Researcher: The target is 7,8-dihydroneopterin aldolase from Prevotellaceae, possibly one domain of it: MHIHPTEIRLSDLRFRAYHGVLPQERVVGNDYCVNLSLTLSAVADATYTDQLEGTVNYAEAYQIVQAEMAAPSALLEHVAQRILTRLFNRFDLVEKAAVEVIKINPPFSADGAKAAVCLTATR

The starting binder is a nanobody, numbered sequentially rather than by an antibody scheme: QVQLQESGGGLVQAGGSLRLSCAASGRTFSIANVGWFRQAPGKEREFVAAIDWSDGSTYDADSVKGRFAISRDNAKNTVYLQMNSLKPEDTAVYYCAAHAIYRDDGGTESRSYWGQGTQVTVSS

Here is the predicted structure of the unmutated complex.
Amino acid sequence: MHIHPTEIRLSDLRFRAYHGVLPQERVVGNDYCVNLSLTLSAVADATYTDQLEGTVNYAEAYQIVQAEMAAPSALLEHVAQRILTRLFNRFDLVEKAAVEVIKINPPFSADGAKAAVCLTATR
Amino acid sequence: QVQLQESGGGLVQAGGSLRLSCAASGRTFSIANVGWFRQAPGKEREFVAAIDWSDGSTYDADSVKGRFAISRDNAKNTVYLQMNSLKPEDTAVYYCAAHAIYRDDGGTESRSYWGQGTQVTVSS
């Protein structure tokens, strides 16, 4: 049996955040959903050892996303770039990462519209 | 918690002026942005003006540009809306809103807070 490189996903991370170019967005905020995928360079050692240092701690990955979502930015691309940069700097095991930042009900749209940026990067 | 209290509304003749105030109070917070919004009967709430607390930059909606000016007093945690050349179309309940940041041992949290509103009525 050959286990392929580990993928760690954090899905449907919900935030109230104040990103945007419109002044009202910076005052009242928007709801956001963030999806994250981390592909490791190999199968995580934790698969065999049951030890946390052998993988990416997804609680720490969540904390990175939370911190960057809490720092307002004009553009979602910039937020996504900050998240990716910190994830690659924090976790040497990560070979590829994708982040999707979704703004729910942006002020220029009707009910239920979403605006999203997805950035994908490799080491 | 942050509490916002608007004042300065009332009845005024067209072409007149009013100055609204929004005082922020509460425990351990910092203000990031403050704005004014208004809602006329039967209409959706609309953006009027905002101020970025960090650098004092101001932003006005097109419908009030040149007539309204937002300003602040950092020492009092108070924001003002100077409304000049008032029109009957400016009649609405005016709301103050703030993006406030709360920091404690457990981390950083931010929220929007709203005042209860103050009525502005402009008669022709």
């Amino acid at each position: 049996m050959h286990i392929h490189p580990t993928e760690i996903r954090l899905s449907d991370l919900r935030f109230r955040a104040y990103h945007g170019v419109l002044p009202q967005e910076r005052v009242v905020g928007n709801d956001y959903c963030v999806n994250l995928s981390l592909t490791l360079s190999a199968v995580a050692d934790a698969t065999y050892t049951d030890q946390l240092e052998g993988t990416v701690n997804y609680a720490e990955a969540y904390q990175i996303v939370q911190a960057e979502m809490a720092a307002p930015s004009a553009l979602l691309e910039h937020v996504a770039q900050r998240i990716l940069t910190r994830l690659f700097n924090r976790f040497d095991l990560v070979e590829k990462a994708a982040v999707e930042v979704i703004k729910i009900n942006p002020p220029f749209s009707a009910d239920g519209a979403k605006a999203a940026v997805c950035l994908t990067a490799t080491r | 918690q942050v509490q916002l209290q608007e004042s300065g509304g009332g009845l005024v003749q067209a072409g007149g002026s009013l100055r609204l105030s929004c005082a922020a109070s509460g425990r351990t917070f910092s203000i990031a942005n403050v704005g004014w919004f208004r809602q006329a009967p039967g209409k959706e709430r609309e953006f009027v003006a905002a101020i970025d607390w960090s650098d004092g930059s101001t932003y006005d909606a097109d419908s009030v540009k040149g007539r309204f000016a937002i300003s602040r007093d950092n020492a009092k945690n108070t924001v003002y809306l100077q409304m000049n050349s008032l029109k009957p179309e400016d009649t609405a309940v005016y709301y103050c809103a703030a993006h406030a940041i709360y920091r404690d041992d457990g981390g950083t949290e931010s929220r929007s807070y709203w005042g209860q509103g103050t009525q502005v009525t402009v008669s022709s």

Modeller: All structures and binding outcomes here are computed, not measured.

Researcher: Binder Asn33 rests against target Arg26 and Val27, while binder Arg111 grazes target Tyr18. Suppose N33T and R111P are introduced. What happens to binding?

Modeller: It probably weakens greatly, so the starting design remains the template, the best design so far. No reliable pose emerges. Proline may distort the CDR3 loop, but the two effects cannot be separated.

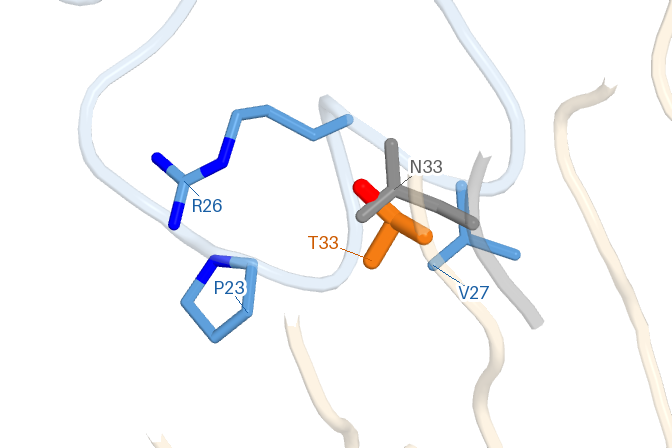
N33T near target Pro23, Arg26 and Val27, with the old side chain gray, the new one orange and target residues blue. These views use one predicted model apiece and draw its polar contacts as dashes; the description keeps to bonds found in a majority of the models.

Researcher: Binder Tyr59 lies against target Pro23. Binder His99 contacts target Tyr18 and Val27 and hydrogen-bonds to the Arg26 backbone. After Y59W and H99W, does binding go down?

Modeller: Yes, predicted binding falls sharply, and the variant cannot be placed with confidence. One or both tryptophans may be too bulky.

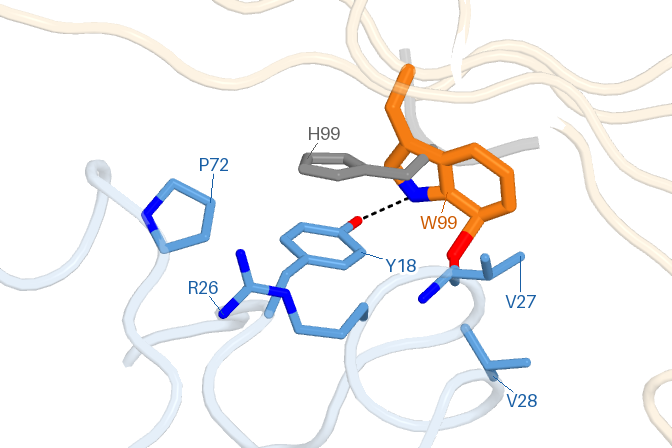
H99W with target Tyr18, Arg26, Val27, Val28 and Pro72.

Researcher: In CDR3, Ser112 hydrogen-bonds to target Tyr18 and the backbone of Val27 and Val28, and leans on Val28. How does S112T affect the bound state?

Modeller: It is predicted to be stabilised, and this variant becomes the template. Threonine keeps the same contacts, so they do not explain the gain. Its extra methyl may hold the hydroxyl in a useful orientation.

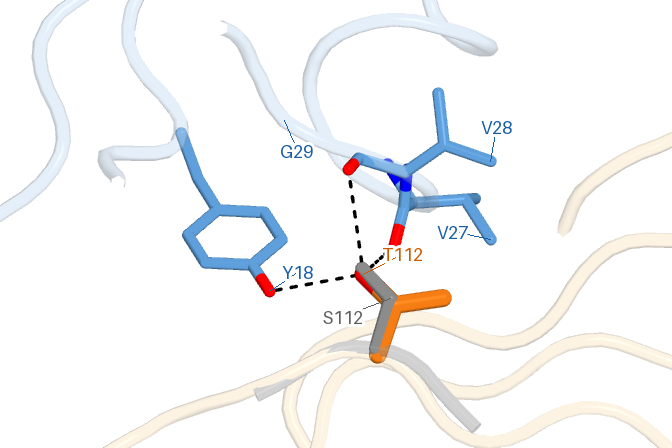
S112T with target Tyr18, Val27, Val28 and Gly29.

Researcher: Do Y59Q and R111F, replacing the ring against target Pro23 and the arginine skimming target Tyr18, give a stronger partner than the template?

Modeller: No, a weaker one is predicted. Glutamine still meets Pro23, and phenylalanine only brushes Tyr18. Aromatic rings pack well against proline, so losing the tyrosine may matter, though neither swap is isolated.

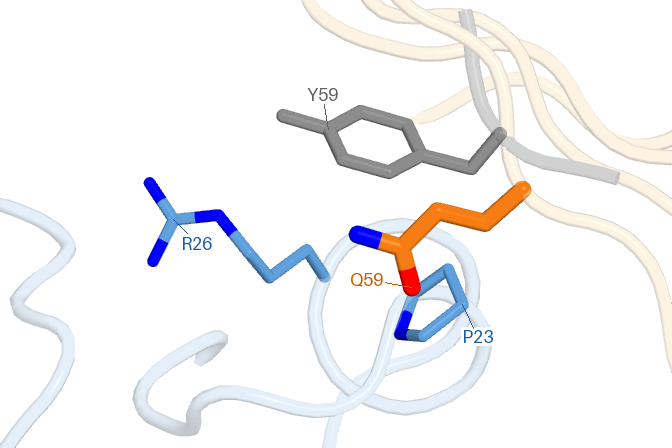
Y59Q with target Pro23 and Arg26.

Researcher: Binder Val34, in CDR1, hardly reaches target Val27, while binder His99 sits against target Tyr18 and Val27. What happens if V34S and H99N are introduced?

Modeller: Binding probably weakens. The serine stays marginal, while the asparagine keeps the packing contacts and hydrogen-bonds to the target's Arg26 backbone. The contacts offer no clear cause; smaller polar side chains may fill the interface or the binder's core less well.

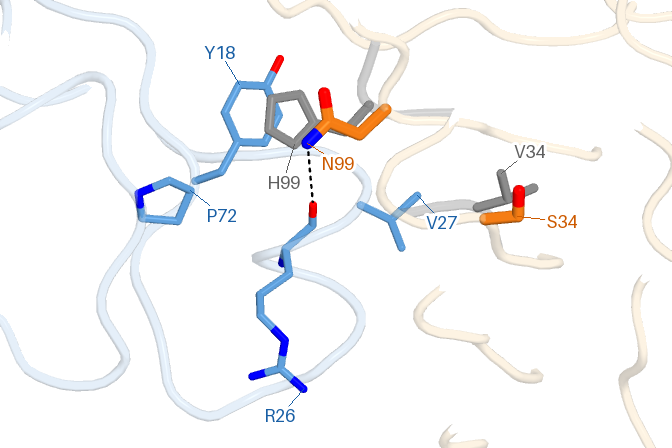
H99N and V34S with target Tyr18, Arg26, Val27 and Pro72.

Researcher: Binder Gly35 just reaches target Val27, and binder Ser110 grazes target Tyr18. Does binding drop after G35V and S110T?

Modeller: Yes, a steep drop is predicted, with no dependable pose. Position 35 may have little room for a side chain, although S110T could contribute.

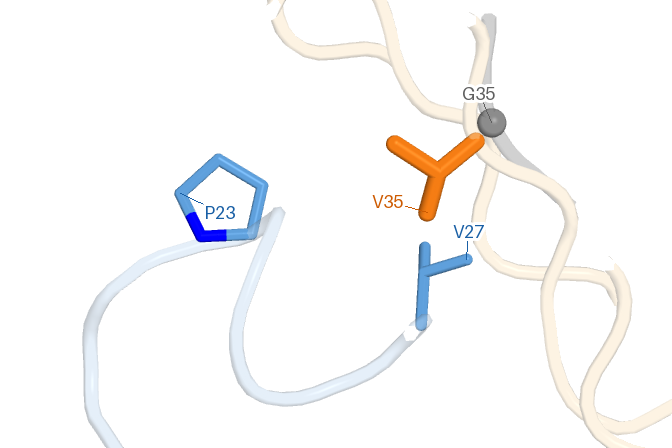
G35V laid onto the template's pose, with target Pro23 and Val27.

Researcher: H99D replaces the ring against target Tyr18 and Val27, and S110M replaces the serine at that tyrosine's edge. What is their impact on the bound state?

Modeller: It is strongly destabilised in the prediction, and the new contacts are uncertain. Burying a negative charge beside aromatic and aliphatic groups is a plausible cost, but the methionine may also fit poorly.

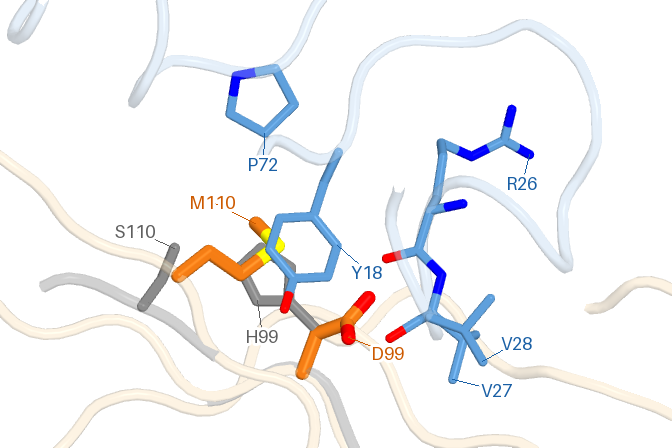
H99D and S110M laid onto the template's pose, with target Tyr18, Arg26, Val27, Val28 and Pro72.

Researcher: Binder Asn33 meets target Arg26 and Val27, and binder Thr112 hydrogen-bonds to target Tyr18, Val27 and Val28. Do N33V and T112N make a stronger partner?

Modeller: No, a far weaker one is expected, without a trustworthy pose. Asparagine's longer amide may fail to reproduce the hydrogen bonds of threonine's compact hydroxyl, though the blame could be shared.

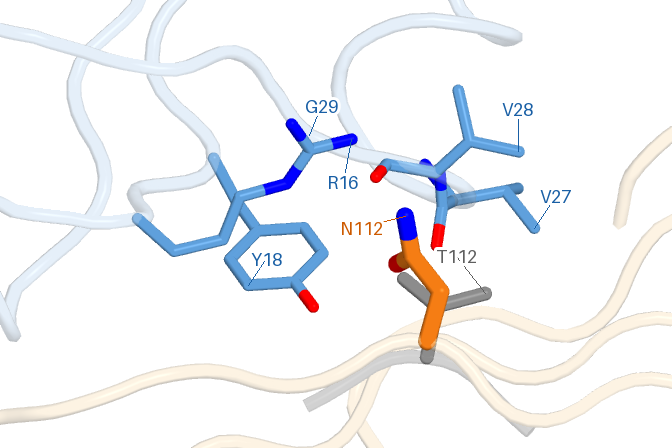
T112N laid onto the template's pose, with target Arg16, Tyr18, Val27, Val28 and Gly29.

Researcher: Suppose T112S returns that same hydrogen-bonding position to serine, while S110P replaces the serine brushing target Tyr18. What happens?

Modeller: Binding likely weakens greatly, and no convincing arrangement emerges. The variant gives up threonine's earlier gain, and proline may also force an unsuitable bend in CDR3.

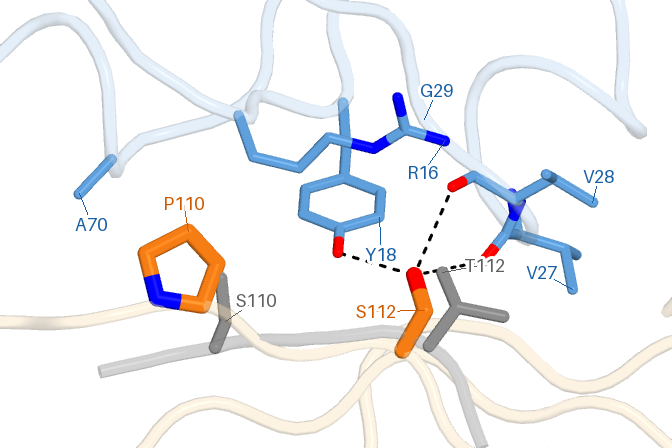
T112S and S110P with target Arg16, Tyr18, Val27, Val28, Gly29 and Ala70.

Researcher: Binder Ser110 and Arg111 both touch target Tyr18 only lightly. After S110N and R111F, does binding go down?

Modeller: No, predicted binding goes up, and both swaps join the template. Binder Asn110 packs against target Tyr18 and hydrogen-bonds to the Ala70 backbone, while binder Phe111 stays peripheral. Binder Thr108 now meets target Ala70, though binder Thr112 loses its bond to the target's Val28 backbone. The amide's longer reach may anchor the loop, but this pair alone cannot assign credit.

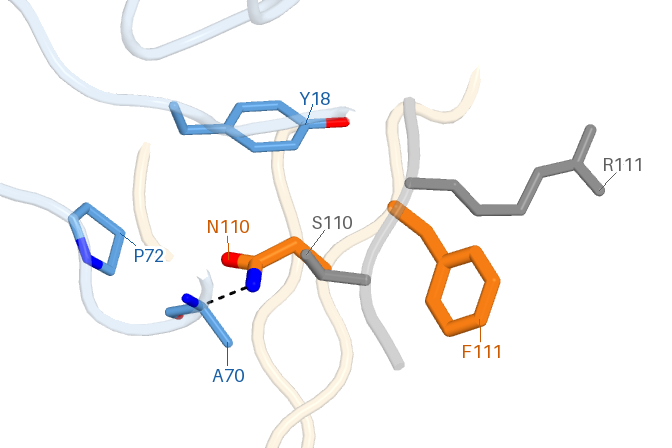
S110N and R111F with target Tyr18, Ala70 and Pro72.

Researcher: Binder Asn33 now hydrogen-bonds to the target's Arg26 backbone and contacts Val27, while binder Thr108 rests on target Ala70. How would you characterise the impact of N33I and T108M?

Modeller: The modelled bound state is stabilised, and both swaps are carried forward. Isoleucine gives up the hydrogen bond and lies against target Arg26 and Val27, while methionine spans target Ala70 and Ala71. Target Arg26 also gains a salt bridge with binder Asp52 and a hydrogen bond with binder Tyr59. Broader nonpolar packing and these polar links probably help, though each swap's share is unknown.

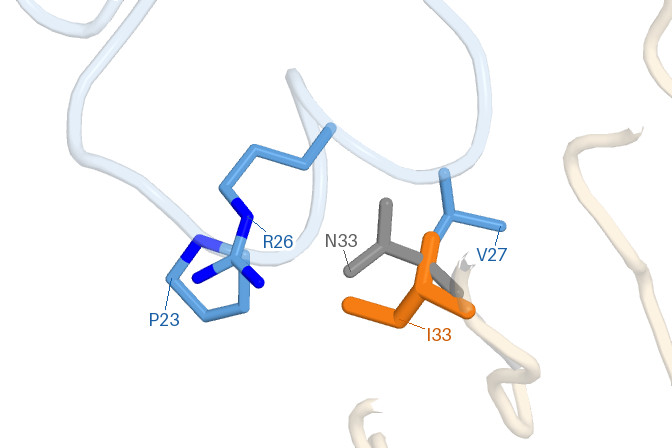
N33I with target Pro23, Arg26 and Val27.

Researcher: Binder Val34 and Ala97 scarcely contact target Val27. Do V34K and A97L give the target a stronger partner?

Modeller: No, a much weaker one is predicted, with no settled pose. These positions usually face into a nanobody's core, where a charge or extra bulk could disturb the fold beneath the interface.

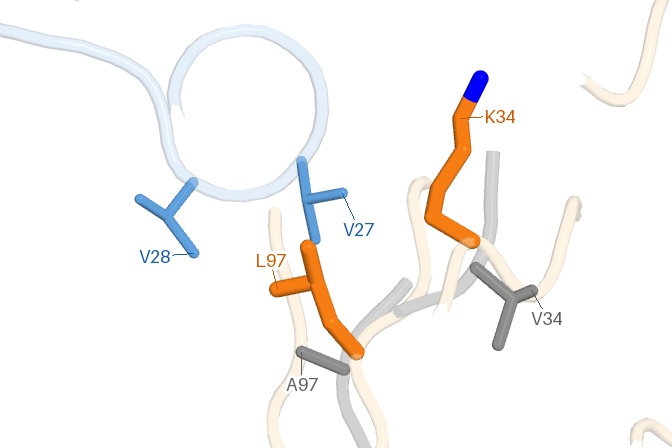
V34K and A97L laid onto the template's pose, with target Val27 and Val28.

Researcher: Binder Gly35 skims target Val27, and binder Met108 covers target Ala70 and Ala71. Suppose G35M and M108Y are introduced. What follows?

Modeller: Binding probably becomes far weaker, and the binder's placement is unclear. Methionine could crowd target Val27, or the rigid tyrosine could suit the alanines less well than a flexible chain.

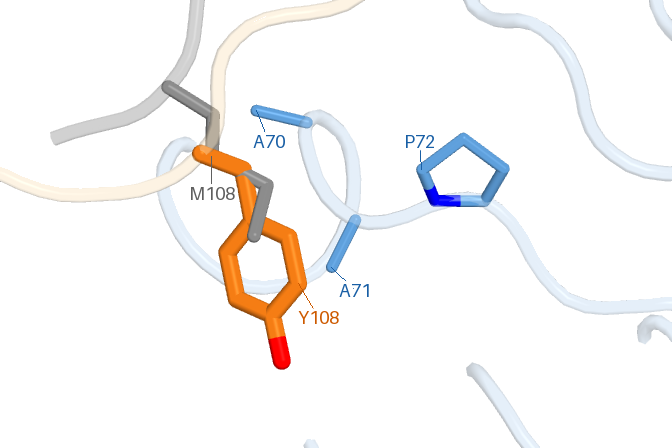
M108Y with target Ala70, Ala71 and Pro72.

Researcher: G35I replaces that same glycine, and D52E lengthens the CDR2 aspartate paired with target Arg26. Does binding fall?

Modeller: Yes, it is predicted to fall a long way. Glutamate keeps the salt bridge, and isoleucine contacts target Pro23, Gln24 and Val27. Binder Ala50 and Thr112 gain packing against target Pro23 and Val27, respectively. However, binder Ile33 and Phe37 lose target Val27, and binder Tyr59 loses its bond to target Arg26. Added bulk seems to displace better contacts, although either swap could contribute.

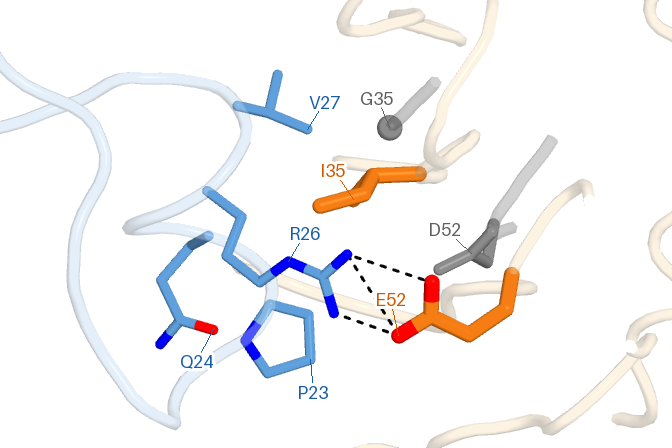
G35I and D52E with target Pro23, Gln24, Arg26 and Val27.

Researcher: Binder Phe111 makes only glancing contact with target Tyr18. What does F111G do to the bound state?

Modeller: It is predicted to be destabilised. Glycine is similarly marginal, and binder Thr112 even regains its bond to the target's Val28 backbone, so contacts do not account for the loss. Glycine may leave CDR3 too flexible.

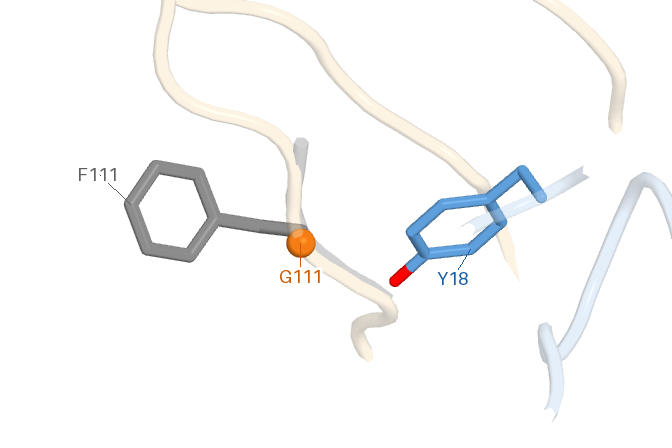
F111G with target Tyr18.

Researcher: Binder Asn110 sits against target Tyr18 and hydrogen-bonds to the Ala70 backbone. Does N110S make a stronger partner than the template?

Modeller: No, a weaker one is expected. Serine keeps the packing but loses the Ala70 bond, while binder Thr112 recovers its bond to target Val28. This lone swap shows that asparagine contributes, probably by reaching backbone that serine cannot.

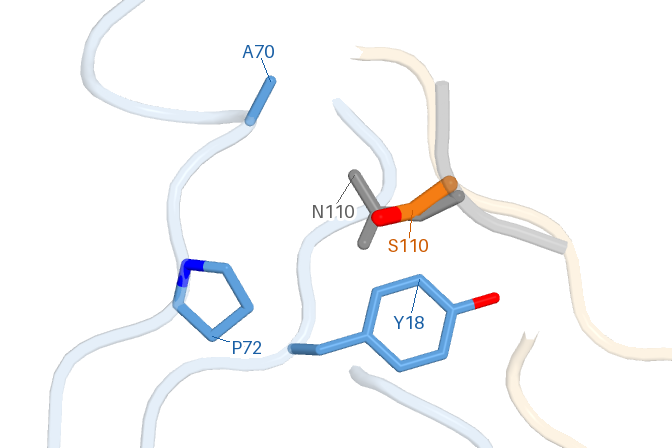
N110S with target Tyr18, Ala70 and Pro72.

Researcher: Binder Tyr59 contacts target Pro23 and hydrogen-bonds to Arg26, while binder Asn110 links target Tyr18 and Ala70. What would Y59Q and N110F do to binding?

Modeller: They would probably weaken it severely. There is no reliable pose to inspect, but phenylalanine cannot supply the amide's hydrogen bond and glutamine lacks tyrosine's ring, so both patches may suffer.

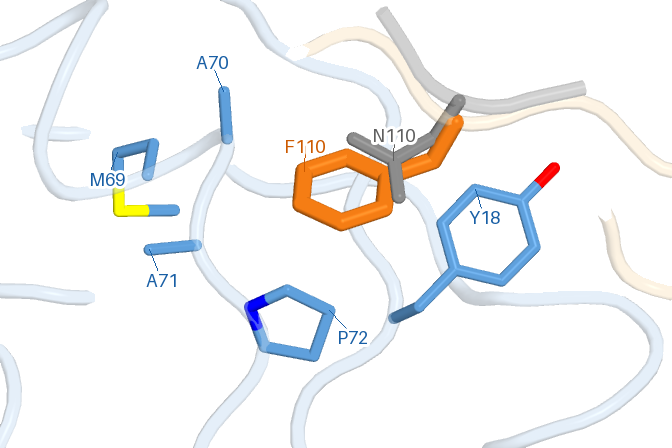
N110F laid onto the template's pose, with target Tyr18, Met69, Ala70, Ala71 and Pro72.

Researcher: Binder Ala98 lightly brushes target Val27. After A98V, does binding go down?

Modeller: No, predicted binding stays about level, and the template is unchanged. Valine makes no consistent target contact, and binder Met108 loses its contact with target Ala70. The new side chain may point away from the interface.

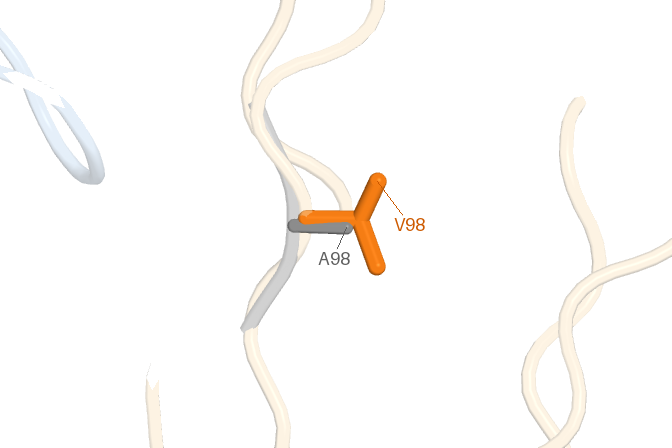
A98V, with no target residue close enough to be drawn.

Researcher: Which design is best overall?

Modeller: The one carrying N33I, T108M, S110N, R111F and S112T. It has a confidently modelled interface and is predicted to bind far better than the start: QVQLQESGGGLVQAGGSLRLSCAASGRTFSIAIVGWFRQAPGKEREFVAAIDWSDGSTYDADSVKGRFAISRDNAKNTVYLQMNSLKPEDTAVYYCAAHAIYRDDGGMENFTYWGQGTQVTVSS

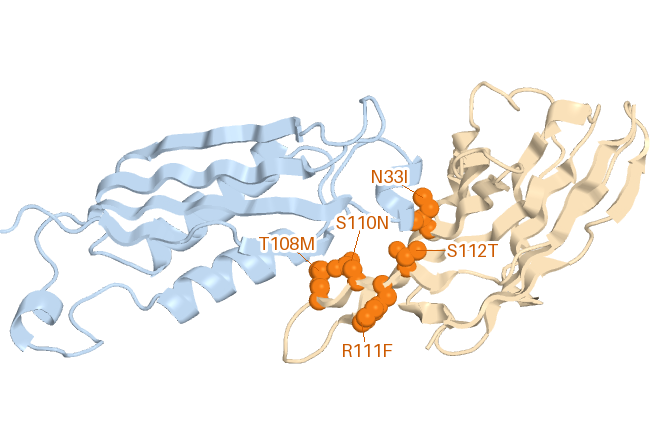
The whole final complex, with the target pale blue, the binder pale orange and side chains that differ from the start as orange spheres.

Researcher: What does this target want from a binder?

Modeller: The predictions favor nonpolar and aromatic cover over the target's helical Pro23, Gln24, Arg26, Val27 and Val28. Binder Ile33 and Tyr59 supply it alongside framework Phe37, Phe47 and Trp114, though no swap probes those framework residues. Target Arg26 also takes an acidic partner at binder position 52 and a hydrogen bond with binder Tyr59.

Around target Tyr18, they favor histidine at binder position 99, threonine's compact hydroxyl at 112, and asparagine at 110 to reach the target's Ala70 backbone. Nonpolar binder Met108 and Ile101 cover the target loop from Ala70 to Pro72.

On the binder, they favor keeping Gly35 and avoiding glycine at 111. Less certainly, because those swaps come in pairs, they argue against proline at 110 or 111, polar or charged residues at 34, extra bulk at 97, and replacing Tyr59 or His99.